User: What surface does the binder cover on this target, a MarR family transcriptional regulator from Sphingobacteriaceae? The binder is a nanobody, and these are the sequences.

Target: MALYRKECMPLGRNAIEVMLYAYGKPGITLSEVSRNLLHCNISQTKRTINTLVSKGVFWSFGYGKKGKPKRFYLSEEGNKHASVYLSFLNAE

Starting nanobody: QVQLVESGGSLVQPGGSLRLSCAASGRTSSIDVMGWFRQAPGKEREFVAAILWSGGITNYADSAKGRFTLSRDNTKNTVYLQMNSLKPDDTAVYYCAASDTPGDVNDPKNYNYWGQGTQVTVSS

Predicted complex (target, then binder):
């Protein structure tokens, strides 16, 4: 659900869930998000995470070689957004 | 505006060591990532190593892994690249780079600030 300004690229529900999943973790991988959060489609997981990278939510580290997956770290802005969303979810 | 000043480039023999440093000055509070790229004659600029400032997370190119160590000075906006076991293939101009815009740290297009480069030559 798009809750913010339409002319901005609002985060989708999957993107919000990925961002919140990453909060407080040292770094996440595509496979762990696909397996643990989204439960299937690695290609859609990749698109979701790449969108978050392009919007400044994640730093992408690594080249994604076998046994050495790319890791994604929340930026300072990403941590700020995640903490705000978590405070809203917990306020109920 | 951020300025980056590299130092430490030199001529060394194969198997030798060098320590490069890069000091950032100016509006450095917005810098999230600092790193090193290199460019050999006739080749594209390639990633060597980067550090995410908060938390000190490092990433190394395969060619650097095990031989190069990137570190930072917690009290200054300075990074160091300790290069050990140098090989002729490491000969290049080494560039310090910094970014305030999250993205792929391996991609030079994601870095907004660049130093002038320091020459490293590994030759017998």
């Amino acid at each position: 659900m798009a809750l913010y300004r339409k002319e901005c690229m609002p985060l989708g529900r999957n993107a919000i869930e990925v961002m919140l999943y990453a909060y407080g973790k040292p770094g996440i991988t595509l496979s762990e998000v696909s397996r643990n959060l989204l439960h299937c489609n690695i290609s859609q997981t990749k698109r979701t995470i790449n969108t978050l990278v392009s919007k400044g939510v994640f730093w992408s580290f690594g080249y994604g070689k076998k046994g050495k997956p790319k890791r994604f770290y929340l930026s300072e802005e990403g941590n700020k957004h995640a903490s705000v969303y978590l405070s809203f979810l917990n306020a109920e | 505006q951020v300025q980056l000043v590299e130092s430490g480039g030199s001529l060394v023999q194969p198997g030798g060591s060098l320590r490069l440093s890069c000091a950032a000055s100016g509006r450095t509070s917005s810098i999230d990532v600092m790193g090193w790229f290199r460019q050999a004659p006739g080749k594209e600029r390639e990633f060597v190593a980067a550090i995410l400032w908060s938390g000190g997370i490092t990433n190394y190119a395969d060619s650097a892994k095990g031989r190069f160590t990137l570190s930072r000075d917690n009290t200054k906006n300075t990074v160091y690249l300790q290069m050990n076991s140098l090989k002729p293939d490491d000969t290049a101009v080494y560039y310090c780079a910094a970014s305030d815009t999250p993205g792929d740290v391996n991609d030079p297009k994601n870095y907004n600030y660049w130093g002038q480069g320091t020459q490293v030559t590994v030759s017998s």

Expert: The patch lies mostly in the target's C-terminal half, across short strands, nearby loops and the edge of a helix. All structures and binding outcomes here come from prediction, not measurement. Residues are numbered sequentially along each chain, with no antibody scheme. Swaps are always in the nanobody, and each mutant is made from and compared with the incumbent, the best design so far. That is initially the starting nanobody, which the model cannot place reliably on the target.

User: What does P102Y/D104I do in CDR3?

Expert: It is predicted to be harmful. An aromatic ring replaces the proline and a hydrophobic branch replaces the acid, but placement stays uncertain, so no contacts can explain the drop.

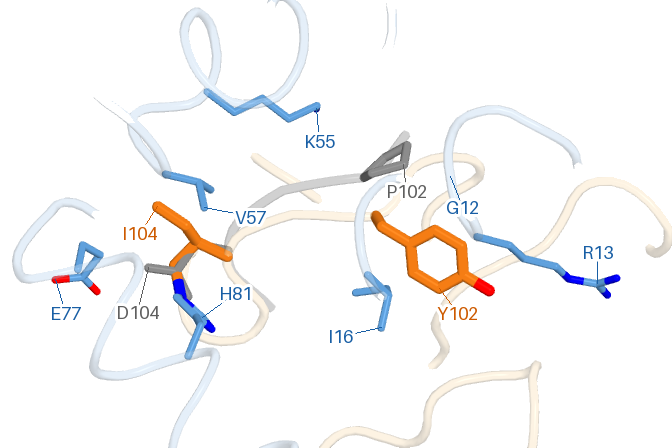
P102Y/D104I, with the old binder overlaid on the new pose, old side chains in gray, new ones in orange and target residues, including R13, K55 and E77, in blue. Only one of the repeated predictions is pictured each time, with dashes for its possible hydrogen bonds; the text follows the consensus of the predictions, so the two can differ.

User: And P102W alone?

Expert: This mutant scores below the incumbent. Tryptophan offers a broad nonpolar face and removes proline's backbone constraint, yet no dependable binding mode emerges.

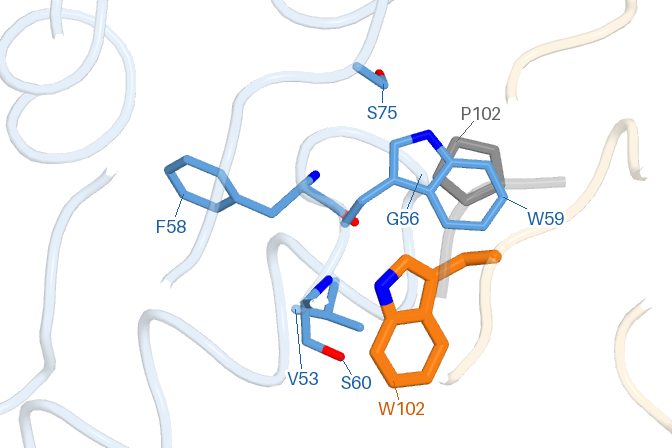
P102W with target residues G56, F58, W59 and S75.

User: How about D104L?

Expert: It ranks lower. Leucine trades the negative charge for a hydrophobic side chain, and the model remains unsure where the nanobody sits.

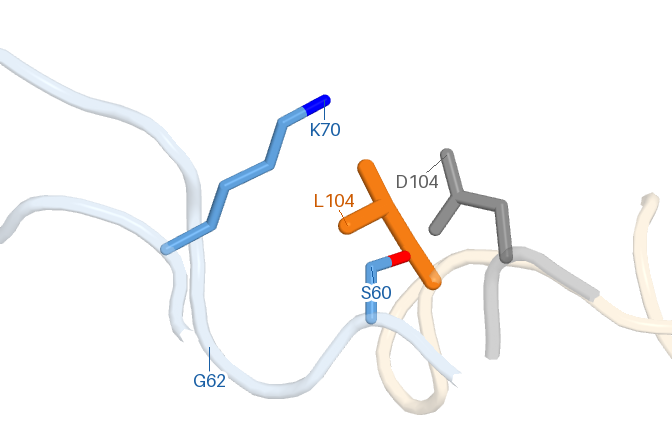
D104L with target residues S60, G62 and K70.

User: What about D104E?

Expert: It comes out far ahead in the prediction and becomes the incumbent. A credible pose appears, with E104 forming a salt bridge to the target's K70. Glutamate keeps aspartate's charge and is one methylene longer, so the extra reach probably lets it meet the lysine.

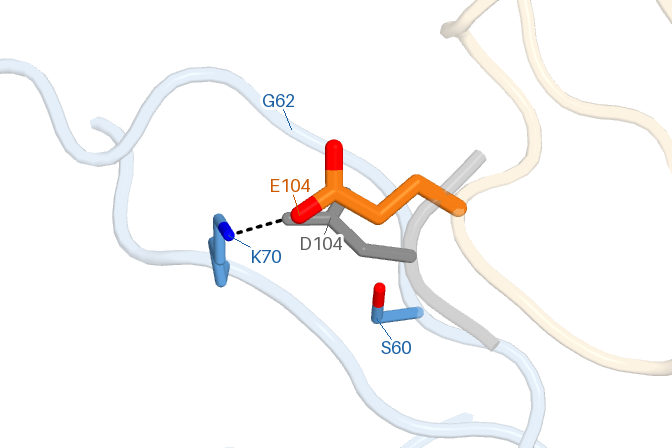
D104E with target residues S60, G62 and K70.

User: How does G103L/E104V fare?

Expert: By the model, it is far less likely to bind. In the incumbent, G103 makes a backbone hydrogen bond with the target's S60, and E104 pairs with K70. Valine cannot form that salt bridge, leucine adds bulk, and the pose becomes unreliable. Either swap could be responsible.

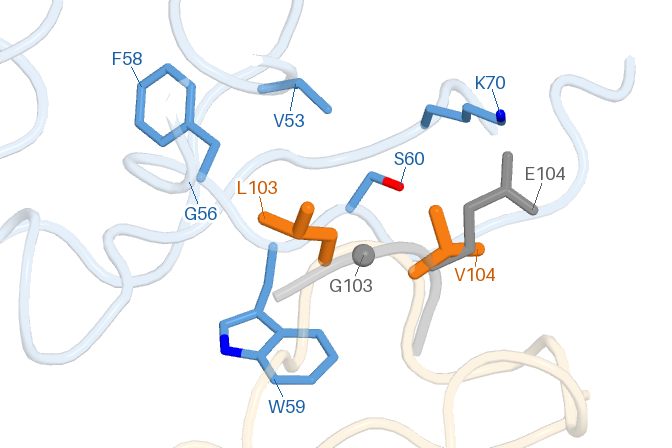
G103L/E104V overlaid on the earlier pose, with target residues W59, S60 and K70.

User: What happens with P102M?

Expert: The mutant ranks far lower. P102 rests against the target's G56, W59 and S75, whereas the methionine version has no settled placement. Both residues are nonpolar, so proline's compact shape or its stiffening of the loop may be what matters.

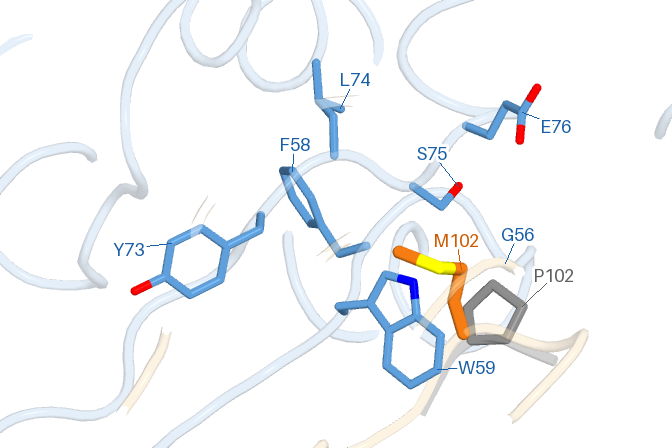
P102M overlaid on the earlier pose, with target residues G56, W59 and S75.

User: And D32N/G103M, in CDR1 and CDR3?

Expert: The pair is predicted to be very harmful. D32 touches and hydrogen-bonds to the target's W59, though it lies near the like-charged E76. Asparagine removes that repulsion, while methionine adds a side chain where G103 bonds to the target's S60. The model loses confidence in the pose, and the two effects cannot be separated.

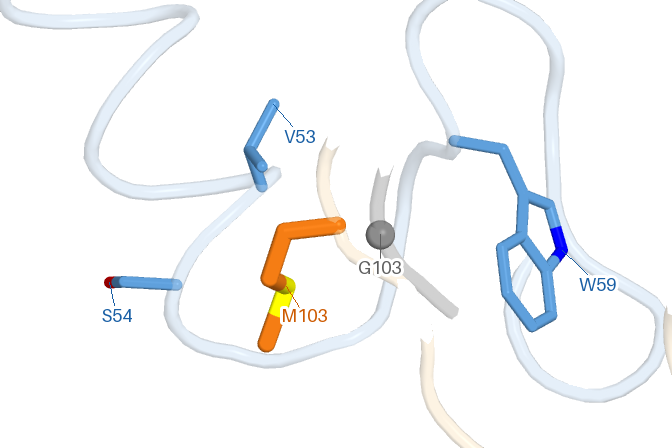
G103M from the D32N/G103M mutant, with target residues V53, S54 and W59.

User: What does G103L do by itself?

Expert: It scores far below the incumbent. Even with E104 retained, there is no trustworthy pose to preserve the backbone bond to the target's S60. Glycine may allow a close approach or a backbone turn that leucine hinders.

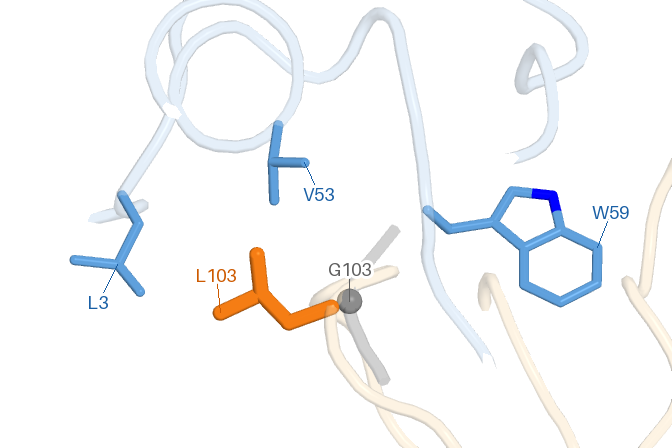
G103L with target residues L3, V53 and W59.

User: How about V105F in CDR3?

Expert: It comes out behind in the prediction. V105 lies against the target's W59 and F61 and bonds backbone to backbone with S60. Phenylalanine keeps all this and also touches S60 and Y73, while the nanobody's S99 settles against W59. The added contacts don't explain the drop, though the ring may be too bulky for a comfortable fit.

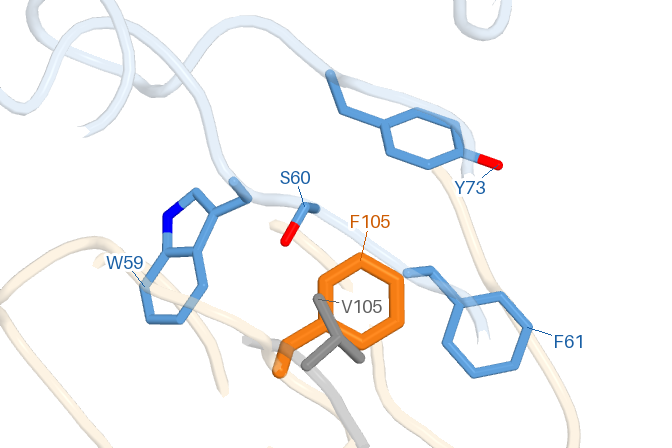
V105F with target residues W59, S60, F61 and Y73.

User: What about G103F?

Expert: This mutant ranks far lower. With a large ring in place of the glycine that bonds to the target's S60, the nanobody can no longer be positioned reliably. As with leucine, crowding or lost backbone freedom is a plausible cause.

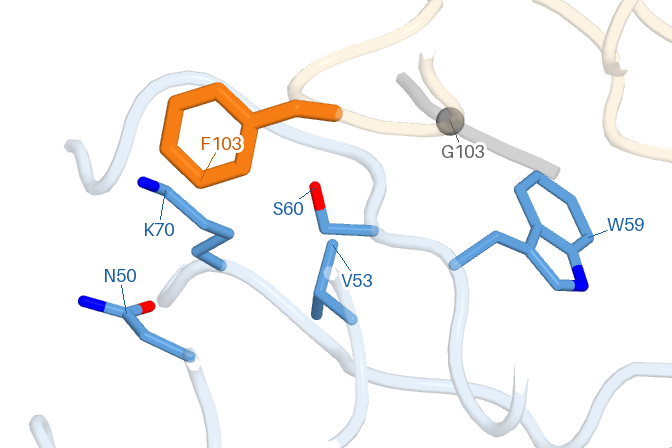
G103F with target residues V53, W59, S60 and K70.

User: And S99N/N106F, both in CDR3?

Expert: The model rates it less likely to bind. S99 only grazes the target's W59, while N106 sits against F61 and Y63 and hydrogen-bonds to the backbone of G62. Phenylalanine's ring cannot supply that bond, and the pose turns uncertain, but the larger residue at 99 could also contribute.

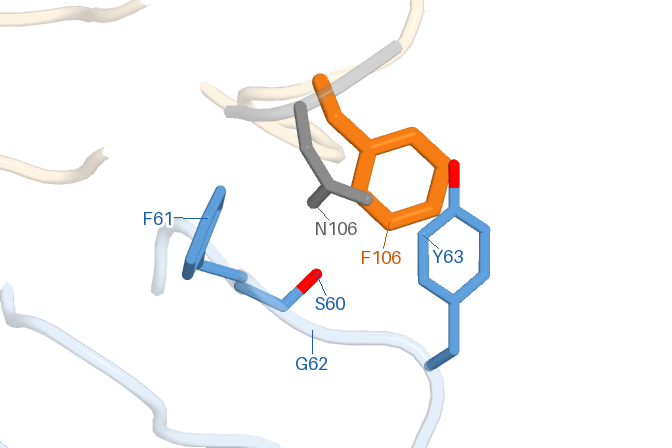
N106F from the S99N/N106F mutant, with target residues F61, G62 and Y63.

User: What does G103H give?

Expert: It scores below the incumbent. Histidine retains the backbone bond to the target's S60, and the nanobody's S99 gains contact with W59, but D32 loses its hydrogen bond to that tryptophan. A side chain at 103 seems to disturb the fit, although the contacts don't show why histidine costs less than leucine or phenylalanine.

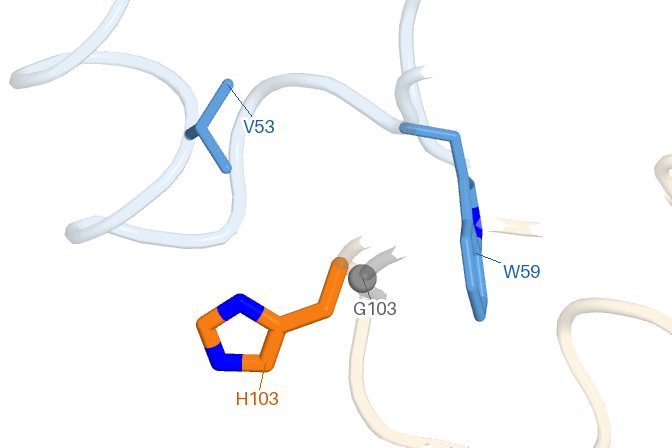
G103H with target residues V53 and W59.

User: How does T101V fare in CDR3?

Expert: It is predicted to be harmless, ranking about level, and is not carried forward. Threonine and the similarly shaped valine both just brush the target's W59, so the hydroxyl appears dispensable. Elsewhere, the nanobody's N106 picks up packing against the target's G62 with no evident benefit.

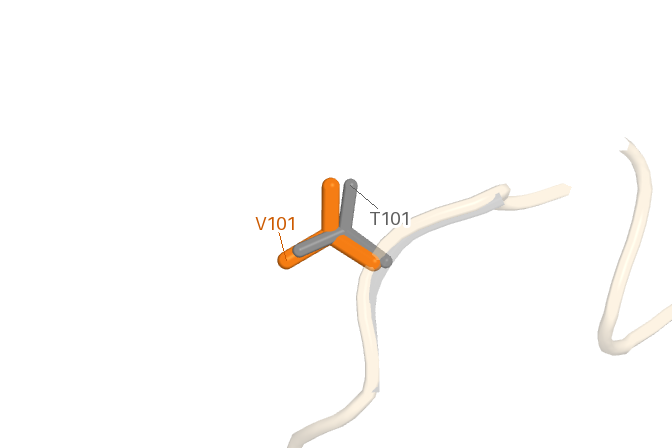
T101V, with no target residue near enough to be drawn.

User: What about N59S in CDR2?

Expert: It ranks lower. The nanobody's N59 lies against the target's F61 and Y73 and hydrogen-bonds to Y73. The shorter serine reaches only F61. Losing touch with Y73 probably accounts for the drop, despite added contact between the nanobody's S99 and the target's W59.

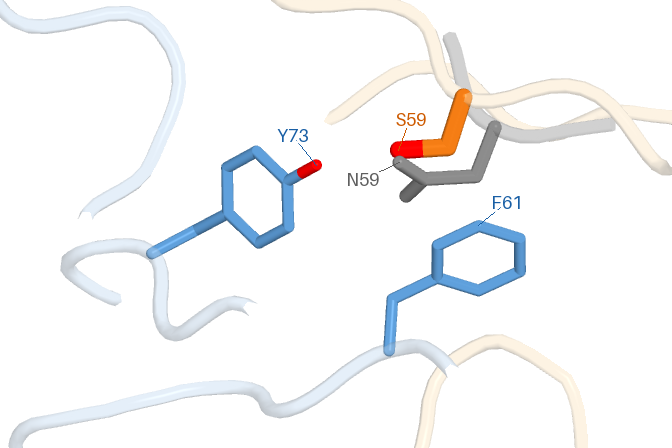
N59S with target residues F61 and Y73.

User: And L52G/P102Q, in CDR2 and CDR3?

Expert: It falls far behind in the prediction. L52 covers part of the target's W59 and Y73, and P102 meets G56, W59 and S75. Glycine deletes one nonpolar side chain and glutamine makes the other polar and flexible, leaving no dependable pose. Neither swap can be blamed individually.

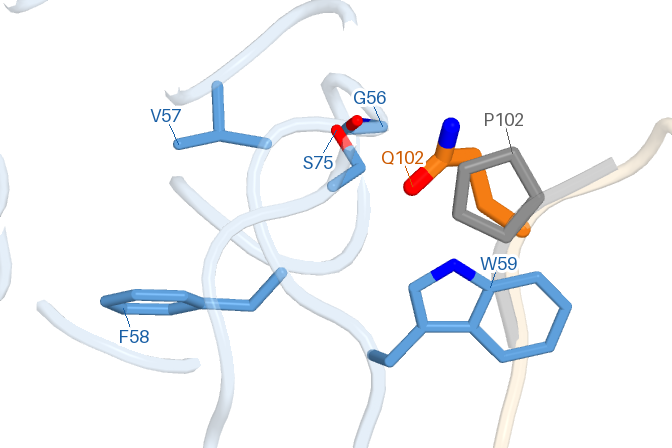
P102Q from the L52G/P102Q mutant, overlaid on the earlier pose, with target residues G56, W59 and S75.

User: What does N59F do?

Expert: It is predicted to be helpful, and it joins D104E in the incumbent. Like asparagine, phenylalanine contacts the target's F61 and Y73. It gives up the hydrogen bond to Y73, and the nanobody's N106 loses its bond to the target's G62 backbone. Together with the serine result, this suggests that covering these aromatic rings matters more than hydrogen-bonding to the tyrosine.

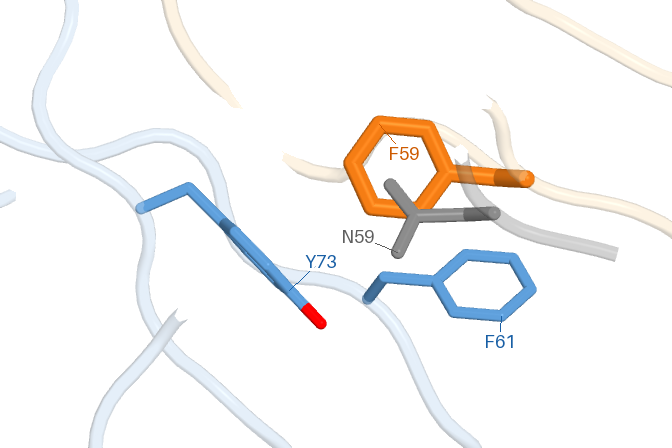
N59F with target residues F61 and Y73.

User: How about D32E/V105I?

Expert: This mutant scores above the incumbent and replaces it. In the N59F design, D32 touches the target's W59 without a hydrogen bond. The longer E32 bonds to W59 and to the backbone of E76, and rests against W59, S75 and E76, though the like charges remain close. I105 keeps valine's contacts with the target's W59 and F61 and its backbone bond to S60, while the nanobody's N106 regains its bond to G62. Glutamate shows the larger change in contacts, but neither swap is tested alone, so the gain belongs to the pair.

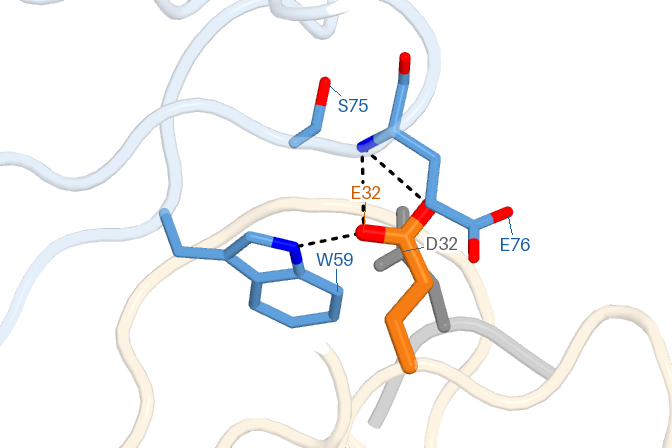
D32E from the D32E/V105I mutant, with target residues W59, S75 and E76.

User: And S99D?

Expert: By the model, binding becomes far less likely. S99 now nestles against the target's W59, and with aspartate there the placement is no longer credible. A larger, charged group may be hard to accommodate beside that ring.

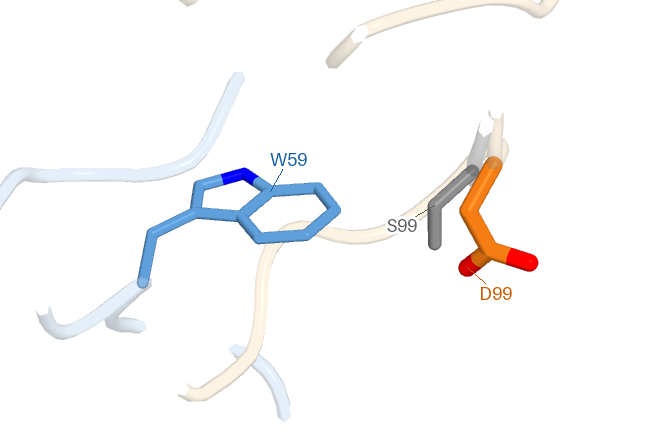
S99D overlaid on the earlier pose, with target residue W59.

User: Which design is best overall?

Expert: D32E/N59F/D104E/V105I ranks far above the start, with moderate confidence in its predicted interface. Whether it really binds is unknown.

Final nanobody: QVQLVESGGSLVQPGGSLRLSCAASGRTSSIEVMGWFRQAPGKEREFVAAILWSGGITFYADSAKGRFTLSRDNTKNTVYLQMNSLKPDDTAVYYCAASDTPGEINDPKNYNYWGQGTQVTVSS

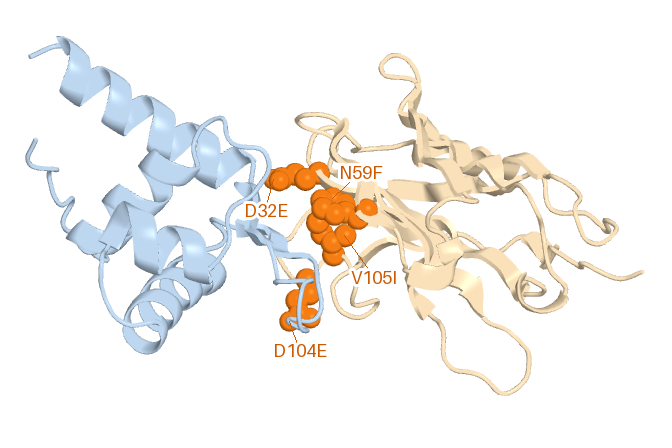
The whole final complex, with the target in pale blue, the nanobody in pale orange and side chains that differ from the start as orange spheres.

User: So what does this target want from a binder?

Expert: The predictions favor covering the target's W59, F61 and Y73 with well-fitted, mostly nonpolar side chains. The nanobody's V33, L52, P102 and I105 meet W59, its F47, F59 and I105 meet F61, and its L52, I57 and F59 meet Y73. Of the residues tried at nanobody position 59, phenylalanine does best, while 105 seems to suit a branched aliphatic side chain.

Polar contacts complete the modelled interface. The clearest preference is glutamate at 104, reaching the target's K70. The nanobody's G103 and I105 bond to the backbone of the target's S60, N106 bonds to G62 and Y63, and framework D62 pairs with K68. Glutamate at 32, bonding to the target's W59 and E76 backbone, is favored in combination with I105.

The predictions argue against replacing the nanobody's P102 or G103, and against a hydrophobic residue at 104, phenylalanine at 105, serine at 59 or aspartate at 99.